The target is a DUF3168 domain-containing protein from Hymenobacter. The site is a face of β-strands where hydrophobic side chains lie among polar and charged ones, and the binder is a helical miniprotein of 93 residues. Every structure and outcome here is a computed prediction, with no measurement behind it.

Target sequence: MPTYDPILTIQKAVFKALGEAQINYVSTPISIYEFVPESAPNHYILLSQQSCIPGATSAARCKVWECTILLDIVTGFPSIQQSTSTVAGEIAAQVLEVLEGKRLELTNGFQMSPTQLIMSNNLIDNKTKDMIDVHRFLRFSFGLEQHQ

Starting design: GERAERRRHRALFARVRQLFVMAQDADWLIRSGRDVDEGFRLYQRIIDEIEELERNARDDNERSVYRQVRDNVEDRMEIDARLALRLALRRRR

This is the structural model for those sequences.
């Protein structure tokens, strides 16, 4: 009975789910990164801060974990645009459609409760005088069980 | 140059993401009832750290980013303070 890393399991499931959803902006696919490359486009999703803590276990036969993932939706555009938060919001809506309230397909004997959004924040970054980045941070919680 | 500015920007937002996660940890301590006093102590440490980051910000944009973070954290803390008050009132008195 191997013990598997719950963070790796949920991370793979999230990447798979978001990738299959073909999240886009104006029909252009939105890339999802763990590490932002030098050549990153102006619009992308960064899978960031991940955590997993053991939950209260009532019996040795079932391990319970609370895992979290922070998604940083980054959108860049010229400073003169009137509705600078709309693009990040549209991408966030697609992410929510994929994850919020859903039970993702997990491997390695894990099962999960429905995904919960636990944080949604905006932040505006006046990157240069001509360019603005708008960030939408979404943090999700995943209750995982591994039956031994 | 450009490369150094990109690295600085990435570092800035790595810090921002870390601060939000810490604030969520404080929120969880309070809302779960696990350790309400520690939750508020953690909030105070986070706010103190953000205030220092604002003071040491290298330019107006960096300062503005940290101010936005502080505003978000303070809003969350106020919600949690109202919750803690409601719980105290429910214990009678």
């Amino acid at each position: 009975m191997p013990t598997y890393d719950p963070i790796l399991t949920i991370q793979k499931a999230v990447f798979k789910a978001l990738g299959e959803a073909q999240i886009n902006y104006v029909s252009t696919p939105i890339s999802i990164y763990e590490f932002v490359p030098e050549s990153a486009p102006n619009h992308y999703i960064l899978l960031s801060q991940q955590s997993c803590i053991p939950g209260a276990t009532s019996a040795a036969r079932c391990k319970v974990w609370e895992c979290t993932i922070l998604l940083d939706i980054v959108t860049g555009f010229p400073s003169i645009q009137q509705s600078t938060s709309t693009v990040a919001g549209e991408i966030a809506a697609q992410v929510l459609e994929v994850l919020e309230g859903k039970r993702l397909e997990l491997t390695n004997g894990f099962q999960m409760s429905p995904t919960q959004l636990i944080m949604s924040n905006n932040l505006i970054d006046n990157k240069t005088k001509d360019m603005i980045d708008v960030h939408r941070f979404l943090r999700f919680s995943f209750g995982l069980e591994q039956h031994q | 140059g450009e490369r150094a500015e990109r690295r600085r920007h990435r570092a800035l937002f790595a810090r921002v993401r870390q601060l939000f996660v810490m604030a969520q940890d404080a929120d969880w301590l309070i809302r779960s009832g696990r350790d309400v006093d520690e939750g508020f102590r953690l909030y105070q440490r986070i706010i103190d750290e953000i205030e220092e980051l604002e003071r040491n910000a290298r330019d107006d944009n960096e300062r503005s980013v940290y101010r936005q973070v502080r505003d978000n954290v303070e809003d969350r803390m106020e919600i949690d303070a109202r919750l803690a008050l409601r719980l105290a009132l429910r214990r009678r008195r």

The binder lays its first helix across the strands, while its third helix meets the stretch around target L123 to N126. A working design is replaced only when a mutant improves on it.

The first mutant is R3Y/F13Y/F20K. Binder R3 only grazes target E38, whereas F13 rests on target L123, D125, H135 and F137, and F20 on target M119, L123 and F137. Against the starting design, the mutant loses heavily on predicted affinity. It has no reliable pose to inspect. Lysine's charge on a hydrophobic patch is a plausible cause, though the mutations cannot be separated.

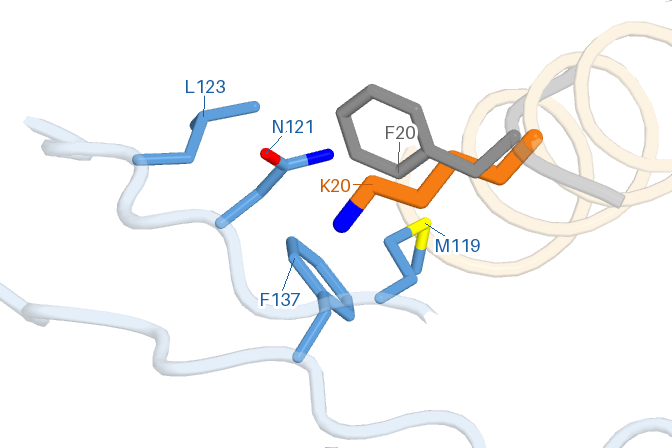
F20K laid onto the starting pose near target M119, N121, L123 and F137, with the old side chain gray, the new one orange and target residues blue. Each close-up shows one of several predicted models, with close polar atoms joined by dashes; the text follows the consensus of the predictions, so the two can differ.

R6E/F13Y/D25E changes binder R6, which brushes target E38, the same F13, and D25, which forms a salt bridge with target R139. The effect on predicted binding is essentially nothing. Y13 gives up target F137 but hydrogen-bonds to D125, neither glutamate finds a steady partner, and binder F20 leaves target L123. Tyrosine therefore seems acceptable at 13, and gains and losses may cancel.

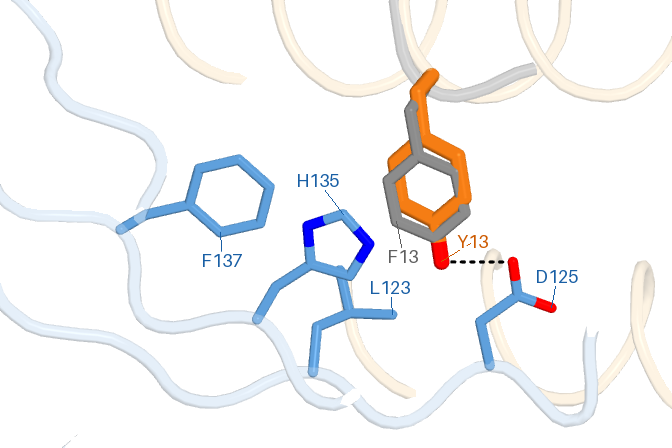
F13Y with target L123, D125, H135 and F137.

Q24E alters a binder glutamine lying against target I118 and R139. Carrying it, the binder is expected to attach about as firmly as before. E24 touches only R139 and forms no salt bridge, so the nearby opposite charge apparently buys little.

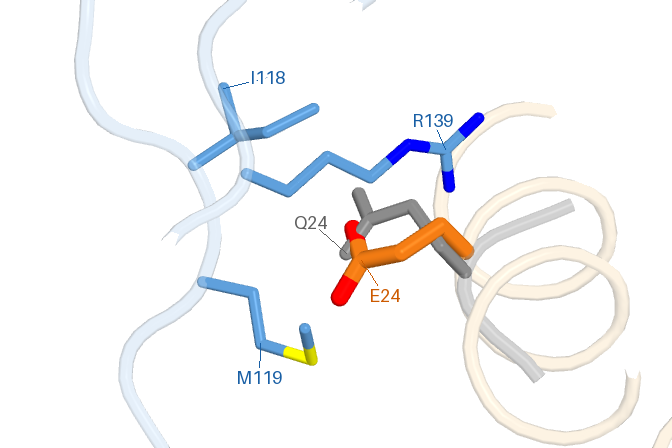
Q24E with target I118, M119 and R139.

H9N replaces a first-helix histidine that hydrogen-bonds to target D125 and leans on D125 and K127. It strengthens predicted binding and becomes the working design. N9 keeps the hydrogen bond without the packing, and binder R10 now reaches target V36. A compact amide may serve the aspartate with less crowding than a ring.

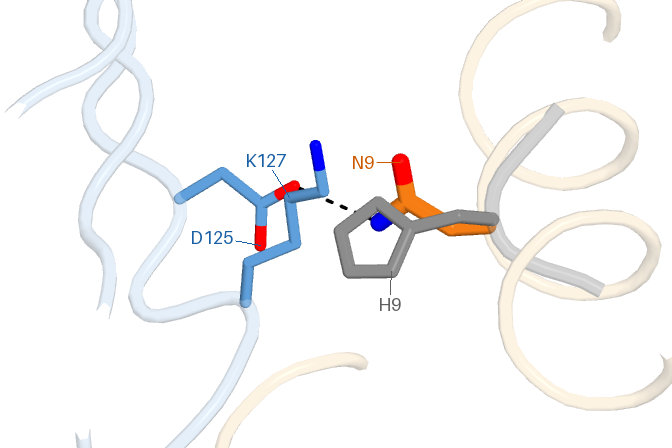
H9N with target D125 and K127.

In F20W/D25Q/N72H, binder F20 starts on the target's M119, L123 and F137, D25 pairs with target R139, and N72, in the third helix, touches target N121. Predicted binding stays flat. W20 trades target L123 for L70, Q25 loses the salt bridge and skims target I53, and H72 adds a hydrogen bond to the target N122 backbone. Binder V69 gains target L123, while binder R17 loses its hydrogen bond to target S48. These exchanges may simply balance.

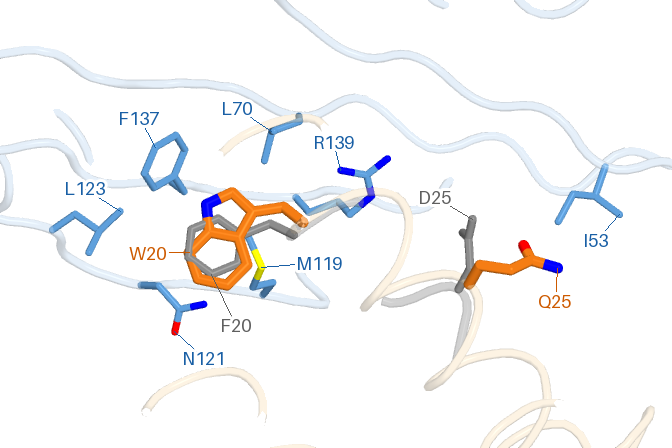
F20W and D25Q with target I53, L70, M119, L123, F137 and R139.

Q24E returns on the H9N background, where binder Q24 touches just target R139. The mutant is predicted to perform like the working design. E24 lies against target I118 and R139, again without a salt bridge, suggesting that charge here matters little.

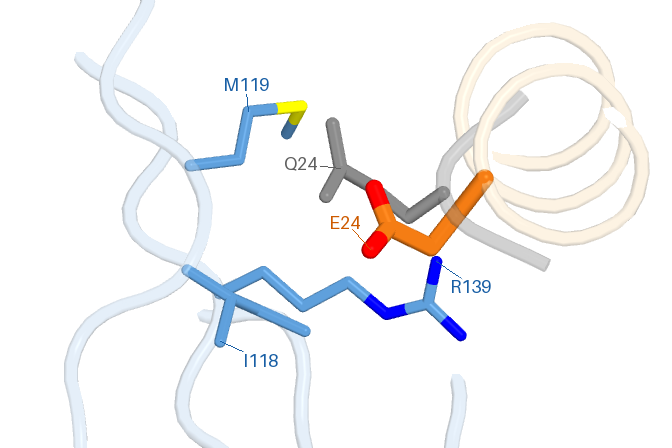
Q24E with target I118, M119 and R139.

A4R/N9H/F13W involves binder A4, which has no steady contact, N9, bonded to target D125, and F13, now on target D125, H135 and F137. Against the working design, it loses on predicted affinity. R4 finds no partner. W13 adds target L123 and a hydrogen bond to D125, but H9 touches only target K127, and binder R10 leaves target V36. Undoing H9N could explain the loss, so tryptophan cannot be judged alone.

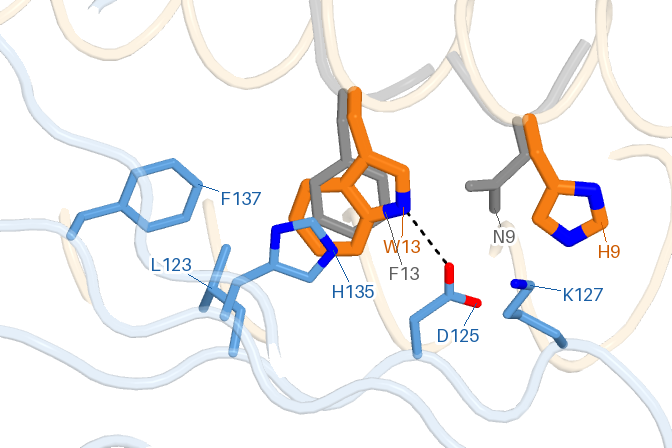
F13W and N9H with target L123, D125, K127, H135 and F137.

Q24L puts a hydrophobic residue where the binder's glutamine meets target R139. It does essentially nothing to predicted binding. L24 keeps R139 and adds target T68, so this position seems indifferent among side chains of roughly this size.

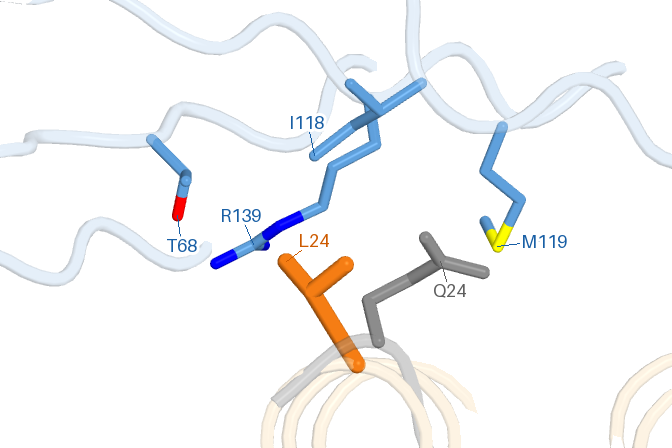
Q24L with target T68, I118, M119 and R139.

N9F swaps the binder asparagine that hydrogen-bonds to target D125. With it, the binder is expected to attach far less firmly, and no dependable pose emerges. Phenylalanine cannot make that bond and brings a bulky nonpolar ring between charged residues, which fits the idea that position 9 prefers something small and polar.

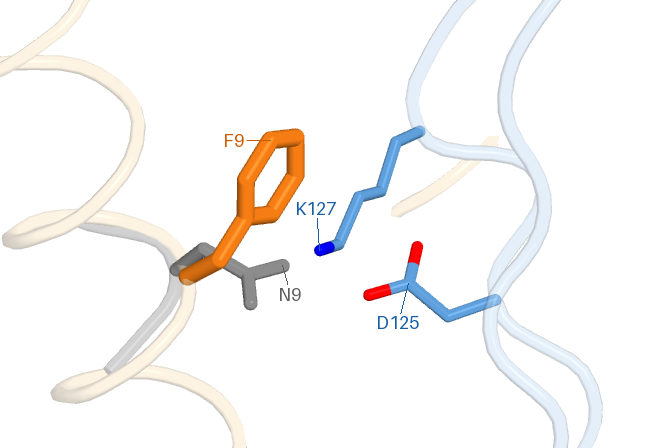
N9F with target D125 and K127.

R17D/F20Y/N61K changes F20 on its hydrophobic patch and a polar residue in each contacting helix. Binder R17 lies over target L46, L70 and F137, hydrogen-bonds to S48 and forms a salt bridge with D72. Binder N61 hydrogen-bonds to target D125 and the N126 backbone. The combination greatly weakens predicted binding, leaving the pose unresolved. An aspartate facing target D72 should be repelled, but any of the mutations could contribute.

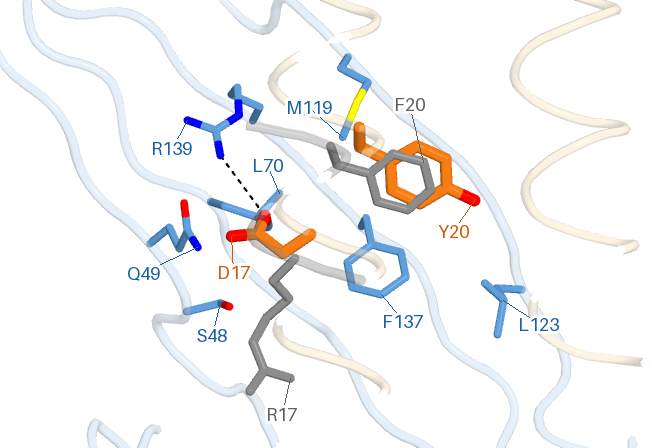
R17D and F20Y with target S48, Q49, L70, M119, L123, F137 and R139.

R17I changes that arginine alone, with its bonds to target S48 and D72. Predicted binding goes down. I17 touches only target S48 and Q49. Binder R10 and V16 lose their target contacts, although F20 gains target N121 and Q24 bonds to the target I118 backbone. Arginine probably suits this spot because its long stem covers hydrophobic residues while its tip reaches the acid, and isoleucine manages neither.

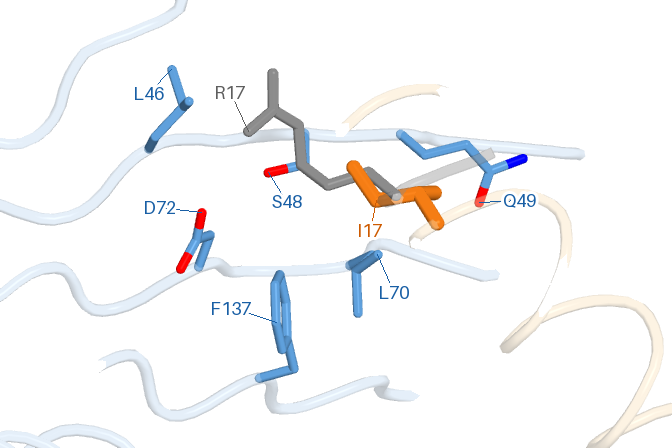
R17I with target L46, S48, Q49, L70, D72 and F137.

N72F replaces the third-helix asparagine resting on target N121. The mutant is predicted to outperform the working design and takes its place. F72 keeps N121 and extends to target M119, plausibly burying more nonpolar surface beside binder F20.

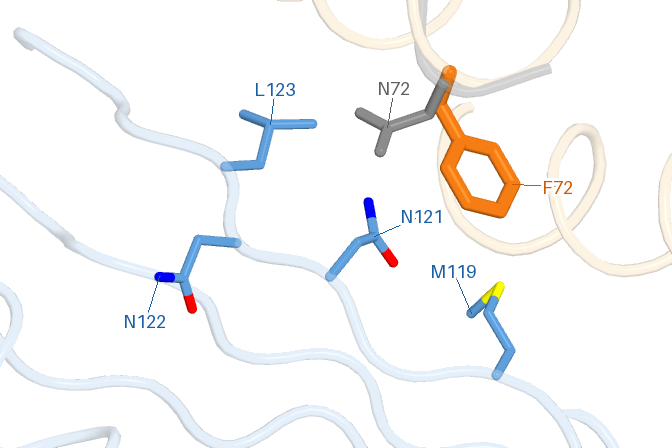
N72F with target M119, N121, N122 and L123.

Next comes Q24S/W28Q/E38L. Binder Q24 now touches target M119 and R139, W28 sits on target I53, and the binder's own E38, in the second helix, has no steady target contact. This mutant wins on predicted affinity and is carried forward. S24 keeps its neighbors and adds a hydrogen bond to target R139, Q28 shifts to target I118, and L38 stays off the interface. Binder V21 also gains target L70. Smaller side chains may let the helix settle closer, but no single mutation can take the credit.

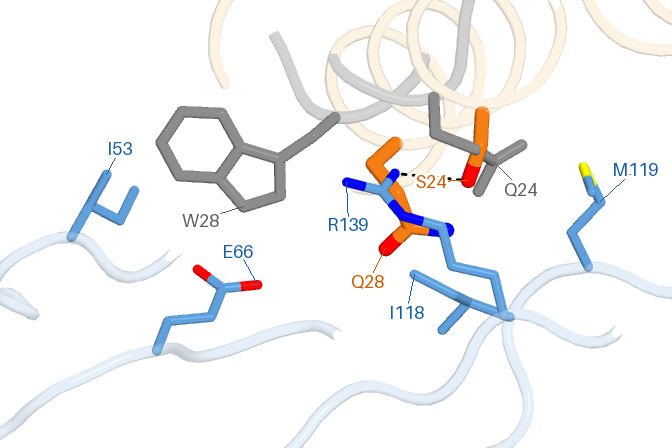
Q24S and W28Q with target I53, E66, I118, M119 and R139.

F13M/F20L/R31K alters binder F13, on target L123, D125, H135 and F137, and F20, on target M119, N121, L123 and F137, along with R31, which has no steady partner. It improves predicted binding, and these mutations also stay. M13 retains target L123, D125 and H135, L20 retains M119 and F137, and K31 remains free. Binder N9 gains target K127, while Q68 leaves target L123. The thinner contacts do not explain the gain, though aliphatic side chains may fit the sheet more easily than rings.

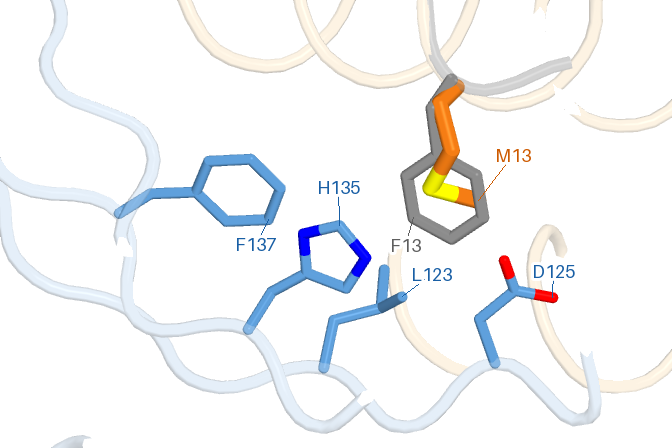
F13M with target L123, D125, H135 and F137.

S24D/R34H/V65F changes binder S24, hydrogen-bonded to target R139, the loop residue R34, in a salt bridge with target E66, and V65, on target L123 and D125. Carrying these, the binder is expected to attach much less firmly. D24 makes a salt bridge with R139 and F65 spreads onto target I124 and K127, but H34 loses E66. Binder M13, V16 and L20 lose target L123, F137 and M119 respectively, and binder E2 comes near the like charge of target D130. Despite new contacts from binder N9 and R10, the central packing seems disturbed, perhaps wedged open by F65.

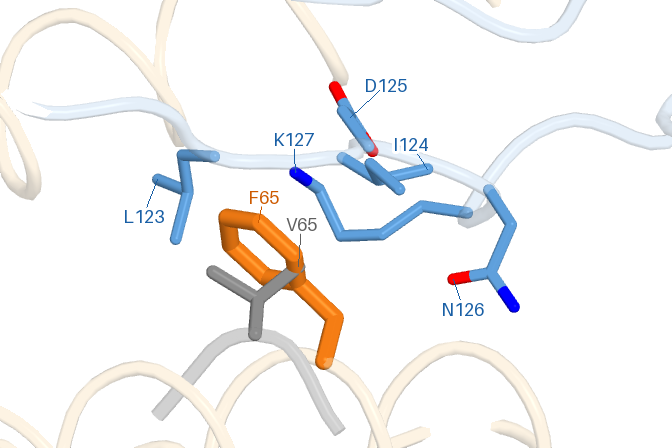
V65F with target L123, I124, D125, N126 and K127.

F72L trims the binder ring that covers target M119 and N121. It leaves predicted binding about unchanged. L72 touches only N121, and binder Q68 regains target L123. Hydrophobic character may thus matter more here than the ring or its reach to M119.

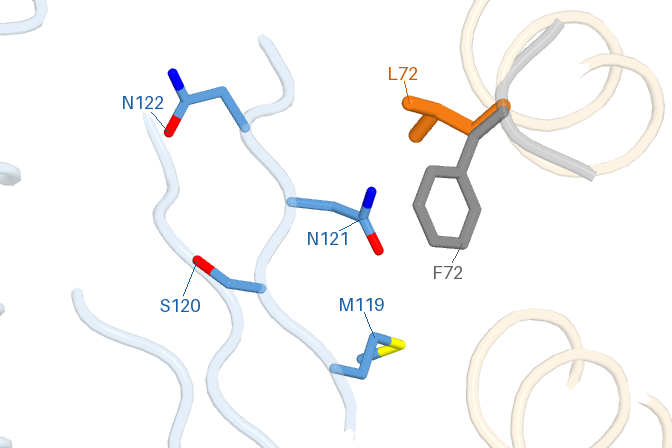
F72L with target M119, S120, N121 and N122.

Q18E adds a charge to a first-helix residue that only grazes target Q49. Predicted binding is flat. E18 is just as peripheral, which probably explains the indifference.

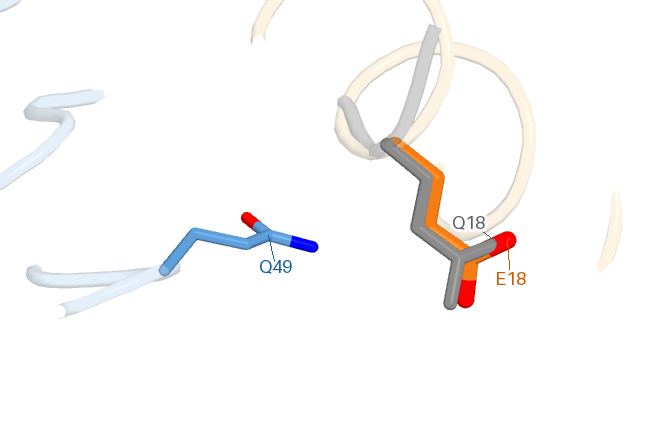
Q18E with target Q49.

The best design overall carries H9N/F13M/F20L/Q24S/W28Q/R31K/E38L/N72F. It is predicted to bind far better than the start, with a confidently modelled interface.

Final design: GERAERRRNRALMARVRQLLVMASDADQLIKSGRDVDLGFRLYQRIIDEIEELERNARDDNERSVYRQVRDFVEDRMEIDARLALRLALRRRR

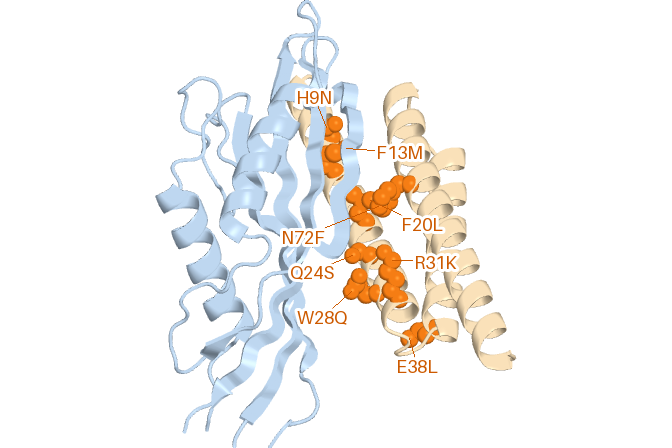
The final complex, with the target pale blue, the binder pale orange and side chains that differ from the start as orange spheres.

The predictions favor a binder that covers the target's M119, L123 and F137 with moderately sized hydrophobic side chains, here M13, V16, L20, V65 and F72, with leucine serving about as well at 72. Around that core, the clearest preferences are arginine at binder 17, reaching target S48 and D72, and a small polar residue, asparagine, at binder 9 for target D125. The best design also keeps binder N61 and Q68 bonded along target I124 to N126, binder S24 and D25 on target R139, and binder R34 on target E66, though their individual worth is not established.

The predictions argue against phenylalanine at binder 9 and against trading away the arginine at 17. Lysine at 20, aspartate at 17 and phenylalanine at 65 are also suspect, though each appears only among other mutations. Adding glutamate at 18 or 24 brings no expected benefit, and extra contacts alone do not ensure a better predicted binder.